The starting design is a 94-residue minibinder that lays its third and fourth helices against its target, a Tsi6 domain-containing protein from Pseudomonas. All structures and binding effects described here are computed; none are measured.

Target sequence: MLSDSLRNVNQQIEKTIAAIRDKCIASDEVVVADYLKRYEASLALIGTGSKQKLEASLKGLLNCTRGYLETTSHYDQKFLGEMCETERLIKQLLKDKLL

Starting binder sequence: SPSEEIQERVRSLAERAVEAARRSGNLASLAVTLEALSLVSEMAETADESREARELANYLLIQLGTADDDDRSAAEFVVRIASKFLRRVARESQ

The two are predicted to dock like this:
């Protein structure tokens, strides 16, 4: 059974994966494919019982938006907004020690 | 030109955000940076530039609001990205 906070993160990660997949269809950027792999790995760890593996995986998502902003010149993209919201929820989850 | 004036005003605000972050922390830098980006959004003549500025401001707000307390690189990142966007807006306004 997932906590409300972790359930919210799970739902947001699913939304973000969908948006990243749409971006992958529209472009073939290697970095976007890497985001997809990281997000899918984190989703797979939710509910598996390894708190340390999940925490490390979620922390690995926290740099995605900042990294893409360094290289893009187009900021109104759905997957960027979804990644940013995911990172906000993860940071709140970790700050509140609700993992 | 008006776009050069706008660019200079926002660059000055962004530079003050970096200085504020160095003196009072990431939240002060966030507030000044968001004011600068919102100002560009309000002055833009196209809906695309205004929406893009608002989305970027939101991204930068969240990056700064969740940065570790002593991470001065977050404020410098914000200024760098905001400056890149504003230079593009000024170029495209010509």

The site comprises two target helices and the loop between them. Binder helix 3 runs from the target's loop residues Tyr75 and Asp76 along to its Cys84, Arg88 and Lys91. Binder helix 4 covers target Arg66, Leu69 and Glu70 and hydrogen-bonds to the loop's backbone.

## Arg80 to aspartate

Is the R80D mutant predicted to improve on the starting design? No, it is roughly equal. Binder Arg80, in helix 4, forms a salt bridge with target Glu70, whereas aspartate makes no lasting contact. Binder Lys84 also loses its hydrogen bonds to the backbone of target Leu69 and Thr72. These links appear dispensable here, and the starting design remains the running best.

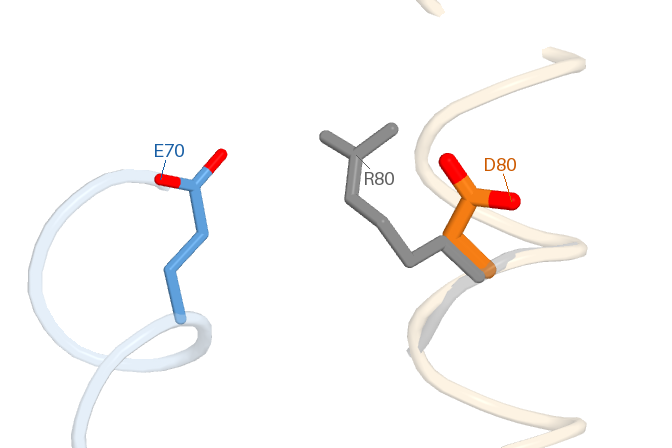
R80D is shown with the old side chain in gray, the new one in orange and target Glu70 in blue. Dashes in these pictures mark polar contacts in a single prediction; the description keeps to bonds found in a majority of the models.

## Glu52 to histidine

Does E52H improve the fit with the target? No, predicted binding worsens. Binder Glu52, in helix 3, hydrogen-bonds to the backbone of target Tyr75 and rests against Asp76, while histidine only leans on Tyr75. Binder Lys84 also lets go of target Thr72, but R80D tolerates that, so losing the glutamate's contacts is the likelier cause.

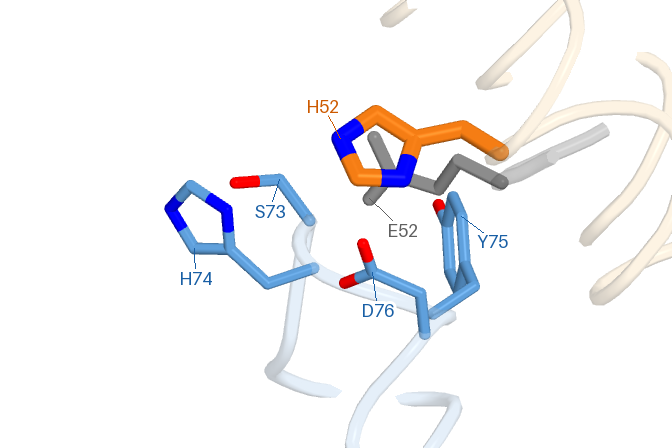
E52H is shown beside target Ser73, His74, Tyr75 and Asp76.

## Tyr59 to arginine

Is Y59R an upgrade over the running best? No, it is a predicted downgrade. Binder Tyr59, in helix 3, nestles among target Leu69, Tyr75, Leu80, Gly81 and Cys84, hydrogen-bonding to the backbone of Tyr75 and Gly81. The mutant cannot be placed reliably, but a charged side chain probably suits this largely nonpolar patch poorly.

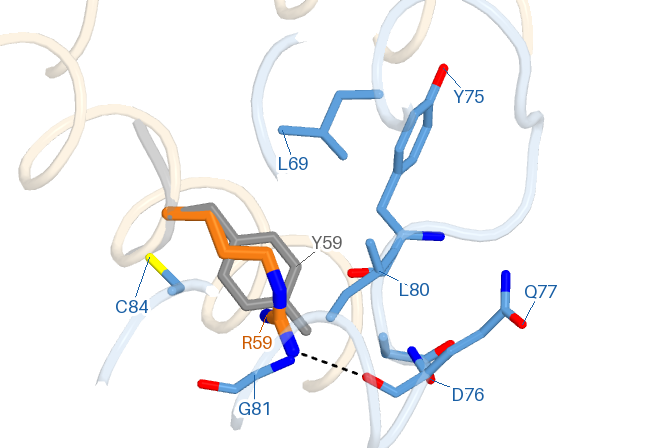
Y59R is shown among target residues including Leu69, Tyr75, Leu80 and Cys84.

## Glu52 to lysine

Which is expected to bind more strongly, E52K or the running best? The running best, by a wide margin. Lysine might seem a natural partner for target Asp76, yet the mutant has no dependable modelled position. One possible reason is that lysine, unlike glutamate, cannot accept a hydrogen bond from the target loop.

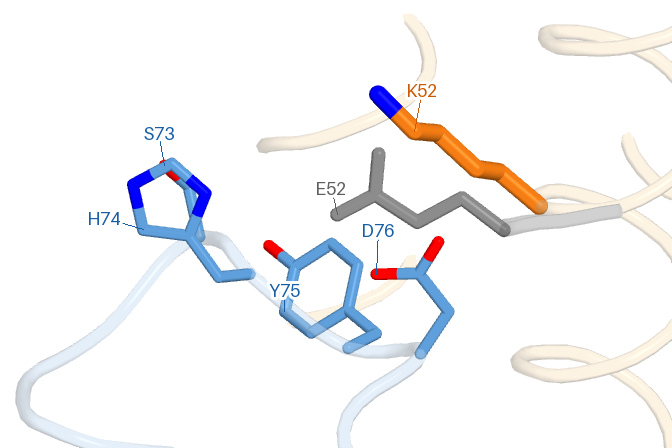
E52K is shown beside target Ser73, His74, Tyr75 and Asp76.

## Arg51 to lysine

Is complex formation favoured or disfavoured by R51K? Neither; the prediction is about the same, so the running best stands. Binder Arg51, in helix 3, lies against target Asp76 and forms a salt bridge with it. Lysine does both too, suggesting that either positive side chain serves.

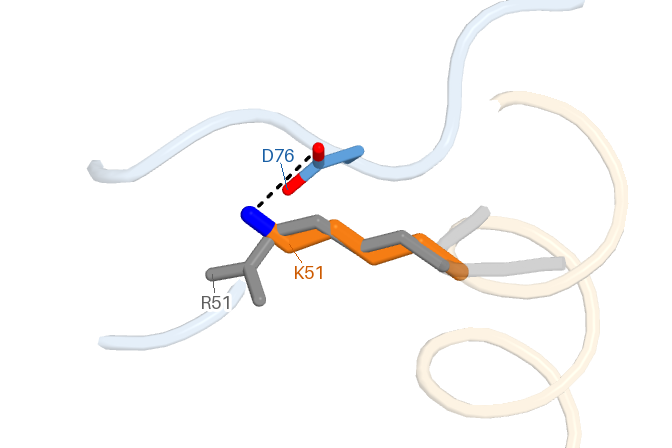
R51K is shown with target Asp76.

## Tyr59 to tryptophan

What does Y59W do to predicted affinity? It lowers it. Tryptophan keeps contact with target Leu80, Gly81 and Cys84 but gives up Leu69, Tyr75 and the tyrosine's backbone hydrogen bonds. Binder Thr66 also stops resting against target Lys91. The larger ring system may be too bulky to let helix 3 settle.

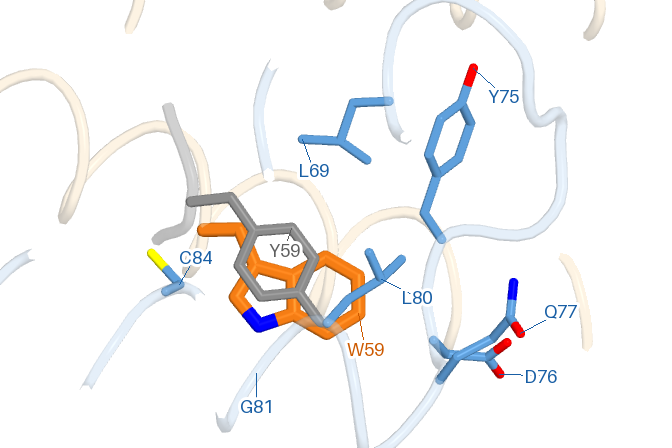
Y59W is shown among target residues including Tyr75, Leu80, Gly81 and Cys84.

## Gln63 to glutamate

Is the Q63E mutant predicted to improve on the running best? Yes, and it is carried forward. Binder Gln63, in helix 3, only grazes target Thr65, Arg66 and Glu87. Glutamate has nearly the same shape but carries a negative charge, and its new salt bridges with target Arg66 and Lys91 plausibly account for the gain.

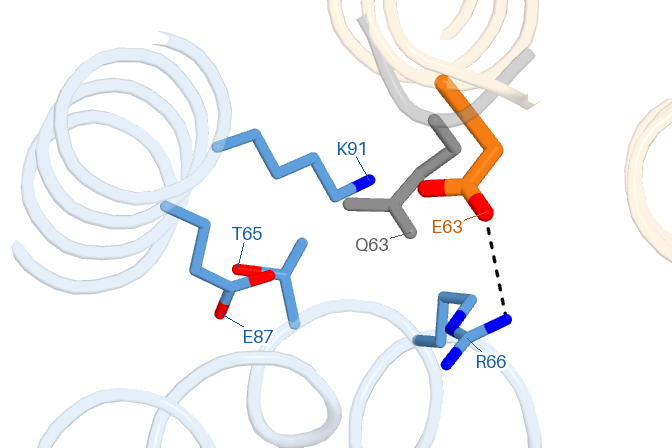
Q63E is shown with target Thr65, Arg66, Glu87 and Lys91.

## Glu52 to phenylalanine

Does E52F improve complementarity at the interface? No, computed binding worsens sharply. In the running best, binder Glu52 merely brushes the target loop from Ser73 to Asp76, yet with phenylalanine the complex has no trustworthy arrangement. A bulky nonpolar ring may fit badly here, though such light contacts do not explain so large a loss.

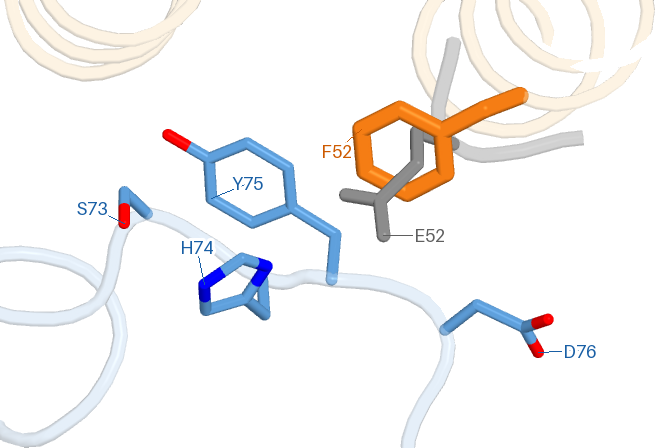
The E52F mutant is laid onto the earlier design's pose, beside target Ser73, His74, Tyr75 and Asp76.

## Lys84 to leucine

Is K84L an upgrade for binding? No, it is predicted to be a large downgrade. Binder Lys84, in helix 4, hydrogen-bonds to the backbone of target Leu69, Glu70 and Thr72, whereas leucine finds no stable contact. The binder shifts, and its Tyr59 loses both the hydrogen bond to target Tyr75 and contact with Leu80. The lysine's long reach and charged tip may help hold the binder in register.

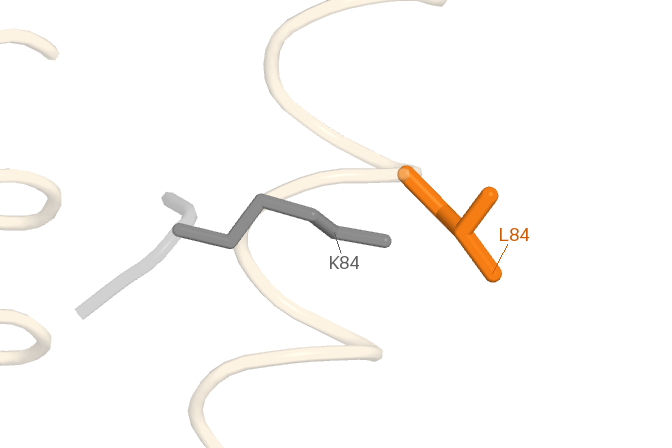
K84L is shown with the old binder laid onto the new pose and no target residue near enough to draw.

## Tyr59 to methionine

Which is modelled to bind more strongly, Y59M or the running best? The mutant appears stronger, making Q63E+Y59M the running best. Methionine keeps only target Leu80 and Cys84 of the tyrosine's partners and drops the hydrogen bond to Tyr75.

Around target Asp76, binder Arg51 loses its close packing and the like charge of binder Glu55 recedes, while binder Glu52 moves into contact despite its own negative charge. Binder Glu63 also nears the like charge of target Glu87. These mixed changes do not clearly explain the gain, though a flexible nonpolar chain may fit the patch more comfortably than a ring.

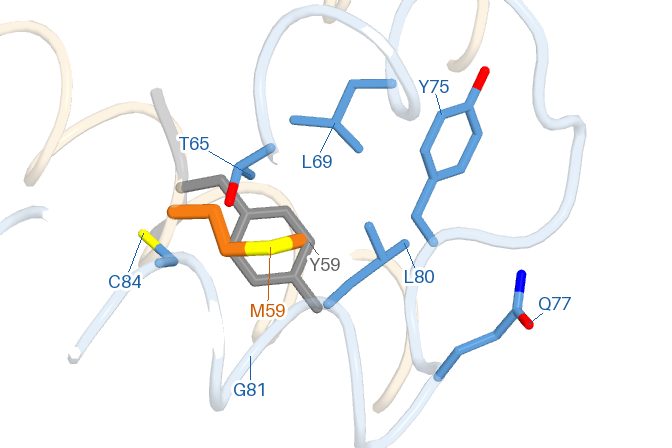
Y59M is shown among target residues including Leu69, Tyr75, Leu80 and Cys84.

## Met59 to alanine

Does M59A favour or disfavour complex formation? It strongly disfavours it in the prediction. Binder Met59 reaches target Leu80 and Cys84, and with alanine the binder's placement becomes uncertain. A lone methyl group is probably too short to fill that space.

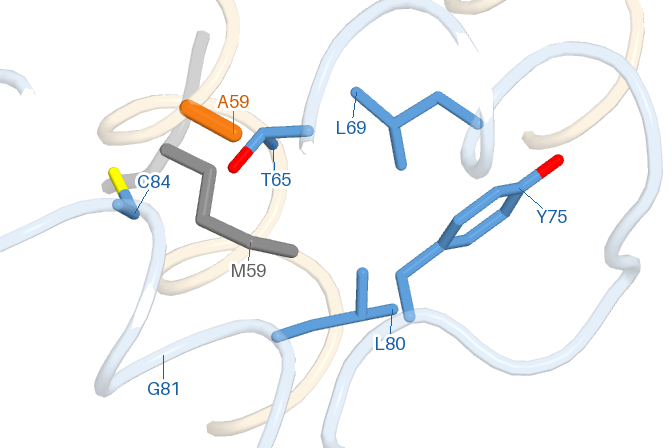
M59A is shown among target residues including Leu80, Gly81 and Cys84.

## Phe77 to valine

What does F77V do to computed affinity? It lowers it greatly. Binder Phe77, in helix 4, spreads its ring across target Arg66, Leu69 and Glu70. The mutant yields no reliable structure of the complex, but valine likely covers too little of this surface.

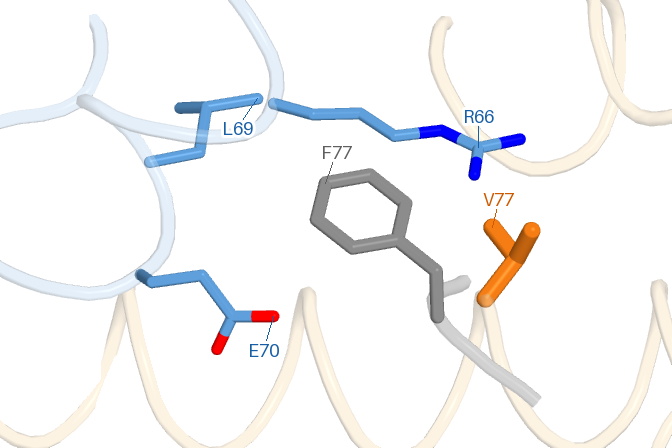
The F77V mutant is laid onto the earlier design's pose, with target Arg66, Leu69 and Glu70.

## Phe77 to isoleucine

Is the F77I mutant predicted to be an improvement? No, it is a long step backward. Isoleucine is larger than valine, yet the binder again lacks a well-defined position. Together these mutants suggest that target Arg66, Leu69 and Glu70 suit a broad, flat ring better than a branched aliphatic chain.

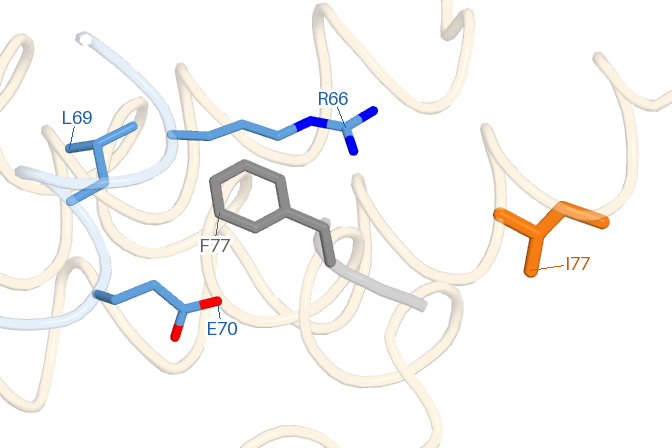
The F77I mutant is laid onto the earlier design's pose, with target Arg66, Leu69 and Glu70.

## Ala74 to glutamate

Does A74E improve the match with the target? No, modelled binding worsens. Binder Ala74, in helix 4, hardly reaches target Arg66, and glutamate forms a salt bridge with it. That added contact does not explain the loss. Perhaps another acid near Arg66, alongside binder Glu63, costs more in lost hydration than it returns.

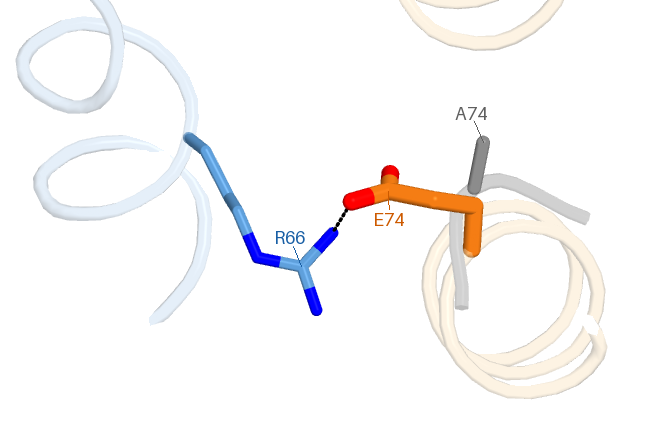
A74E is shown with target Arg66.

## Ile81 to histidine

Is I81H an upgrade over the running best? No, the prediction is a steep downgrade. Binder Ile81, in helix 4, sits against target Leu69 and Glu70. Histidine keeps both contacts and adds a hydrogen bond to Glu70, but binder Lys84 loses its bond to that residue's backbone and its packing against target Tyr75. The polar ring may suit this spot poorly and unsettle its neighbour.

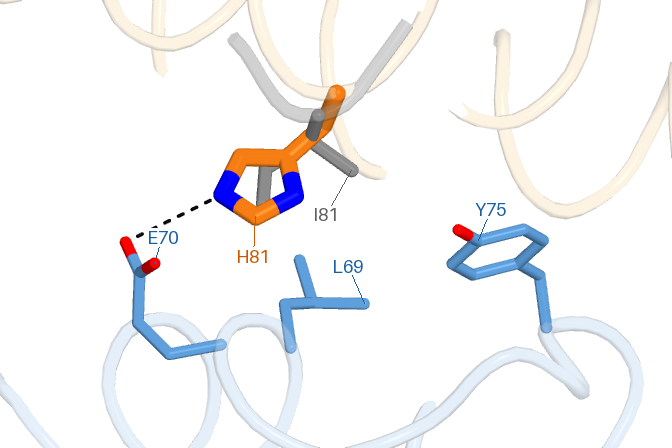
I81H is shown with target Leu69, Glu70 and Tyr75.

## Lys84 to tyrosine

Which is predicted to bind more strongly, K84Y or the running best? The running best, by far. Its Lys84 hydrogen-bonds to the backbone of target Leu69, Glu70 and Thr72, and both touches and bonds to target Tyr75. How the mutant docks is unclear. As with leucine, the likely problem is losing a slender, positive side chain suited to backbone carbonyls.

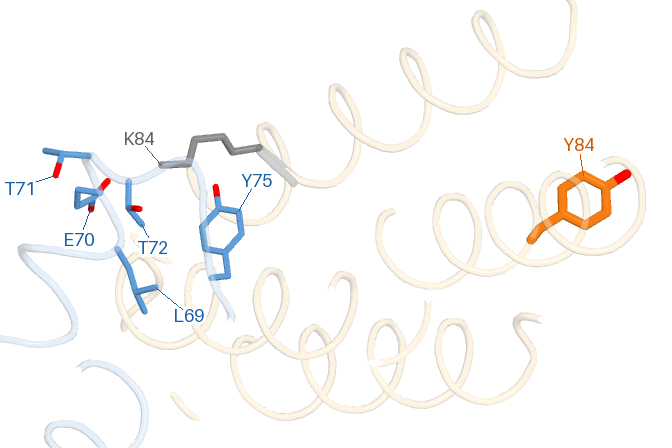
The K84Y mutant is laid onto the earlier design's pose, with target Leu69, Glu70, Thr71, Thr72 and Tyr75.

## Leu27 to glutamate

Is complex formation favoured or disfavoured by L27E? It is predicted to be strongly favoured, and the replacement is kept. Binder position 27 lies in helix 2, where neither leucine nor glutamate makes a persistent target contact. Binder Lys84 even loses its bond to the backbone of target Leu69 and its packing against Tyr75. The contacts do not explain the gain; an effect on the binder's fold or overall charge is possible.

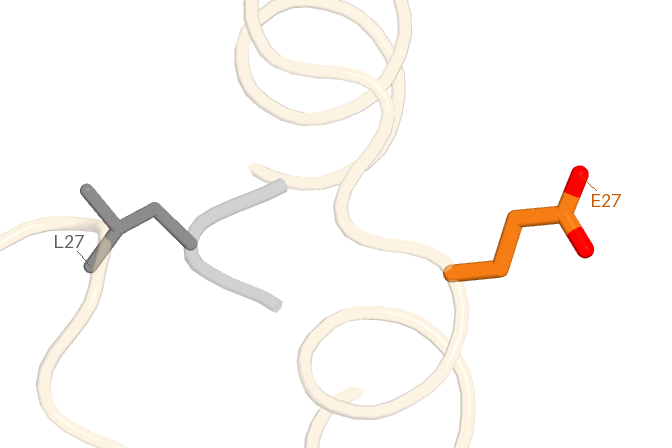
L27E is shown with the old binder laid onto the new pose and no target residue near enough to draw.

## What the target wants

The overall best design is L27E+Y59M+Q63E. It is predicted to bind far better than the start, with a confidently modelled interface.

Final binder sequence: SPSEEIQERVRSLAERAVEAARRSGNEASLAVTLEALSLVSEMAETADESREARELANMLLIELGTADDDDRSAAEFVVRIASKFLRRVARESQ

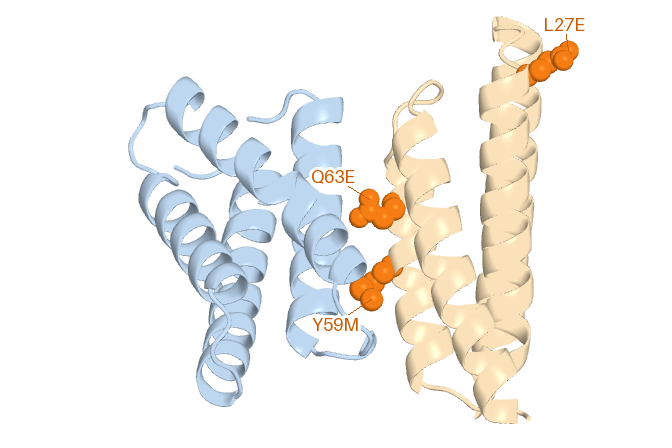
The whole final complex shows the target in pale blue, the binder in pale orange and the side chains that differ from the start as orange spheres.

The predictions favour a nonpolar centre: binder Met59 against target Leu80 and Cys84, and binder Phe77 and Ile81 over target Leu69 and Glu70. Around it, they favour binder Glu52 and Lys84 hydrogen-bonding to the target loop's backbone, and binder Glu63 pairing with target Arg66. Away from the interface, they prefer glutamate to leucine at binder position 27. Binder position 51 accepts arginine or lysine, and the salt bridge from binder Arg80 appears optional.

On the binder, the predictions argue against arginine, tryptophan or alanine at 59, branched aliphatic chains at 77, histidine at 81 and glutamate at 74, and against every replacement tried for Glu52 or Lys84. An added salt bridge or hydrogen bond does not by itself ensure better predicted binding.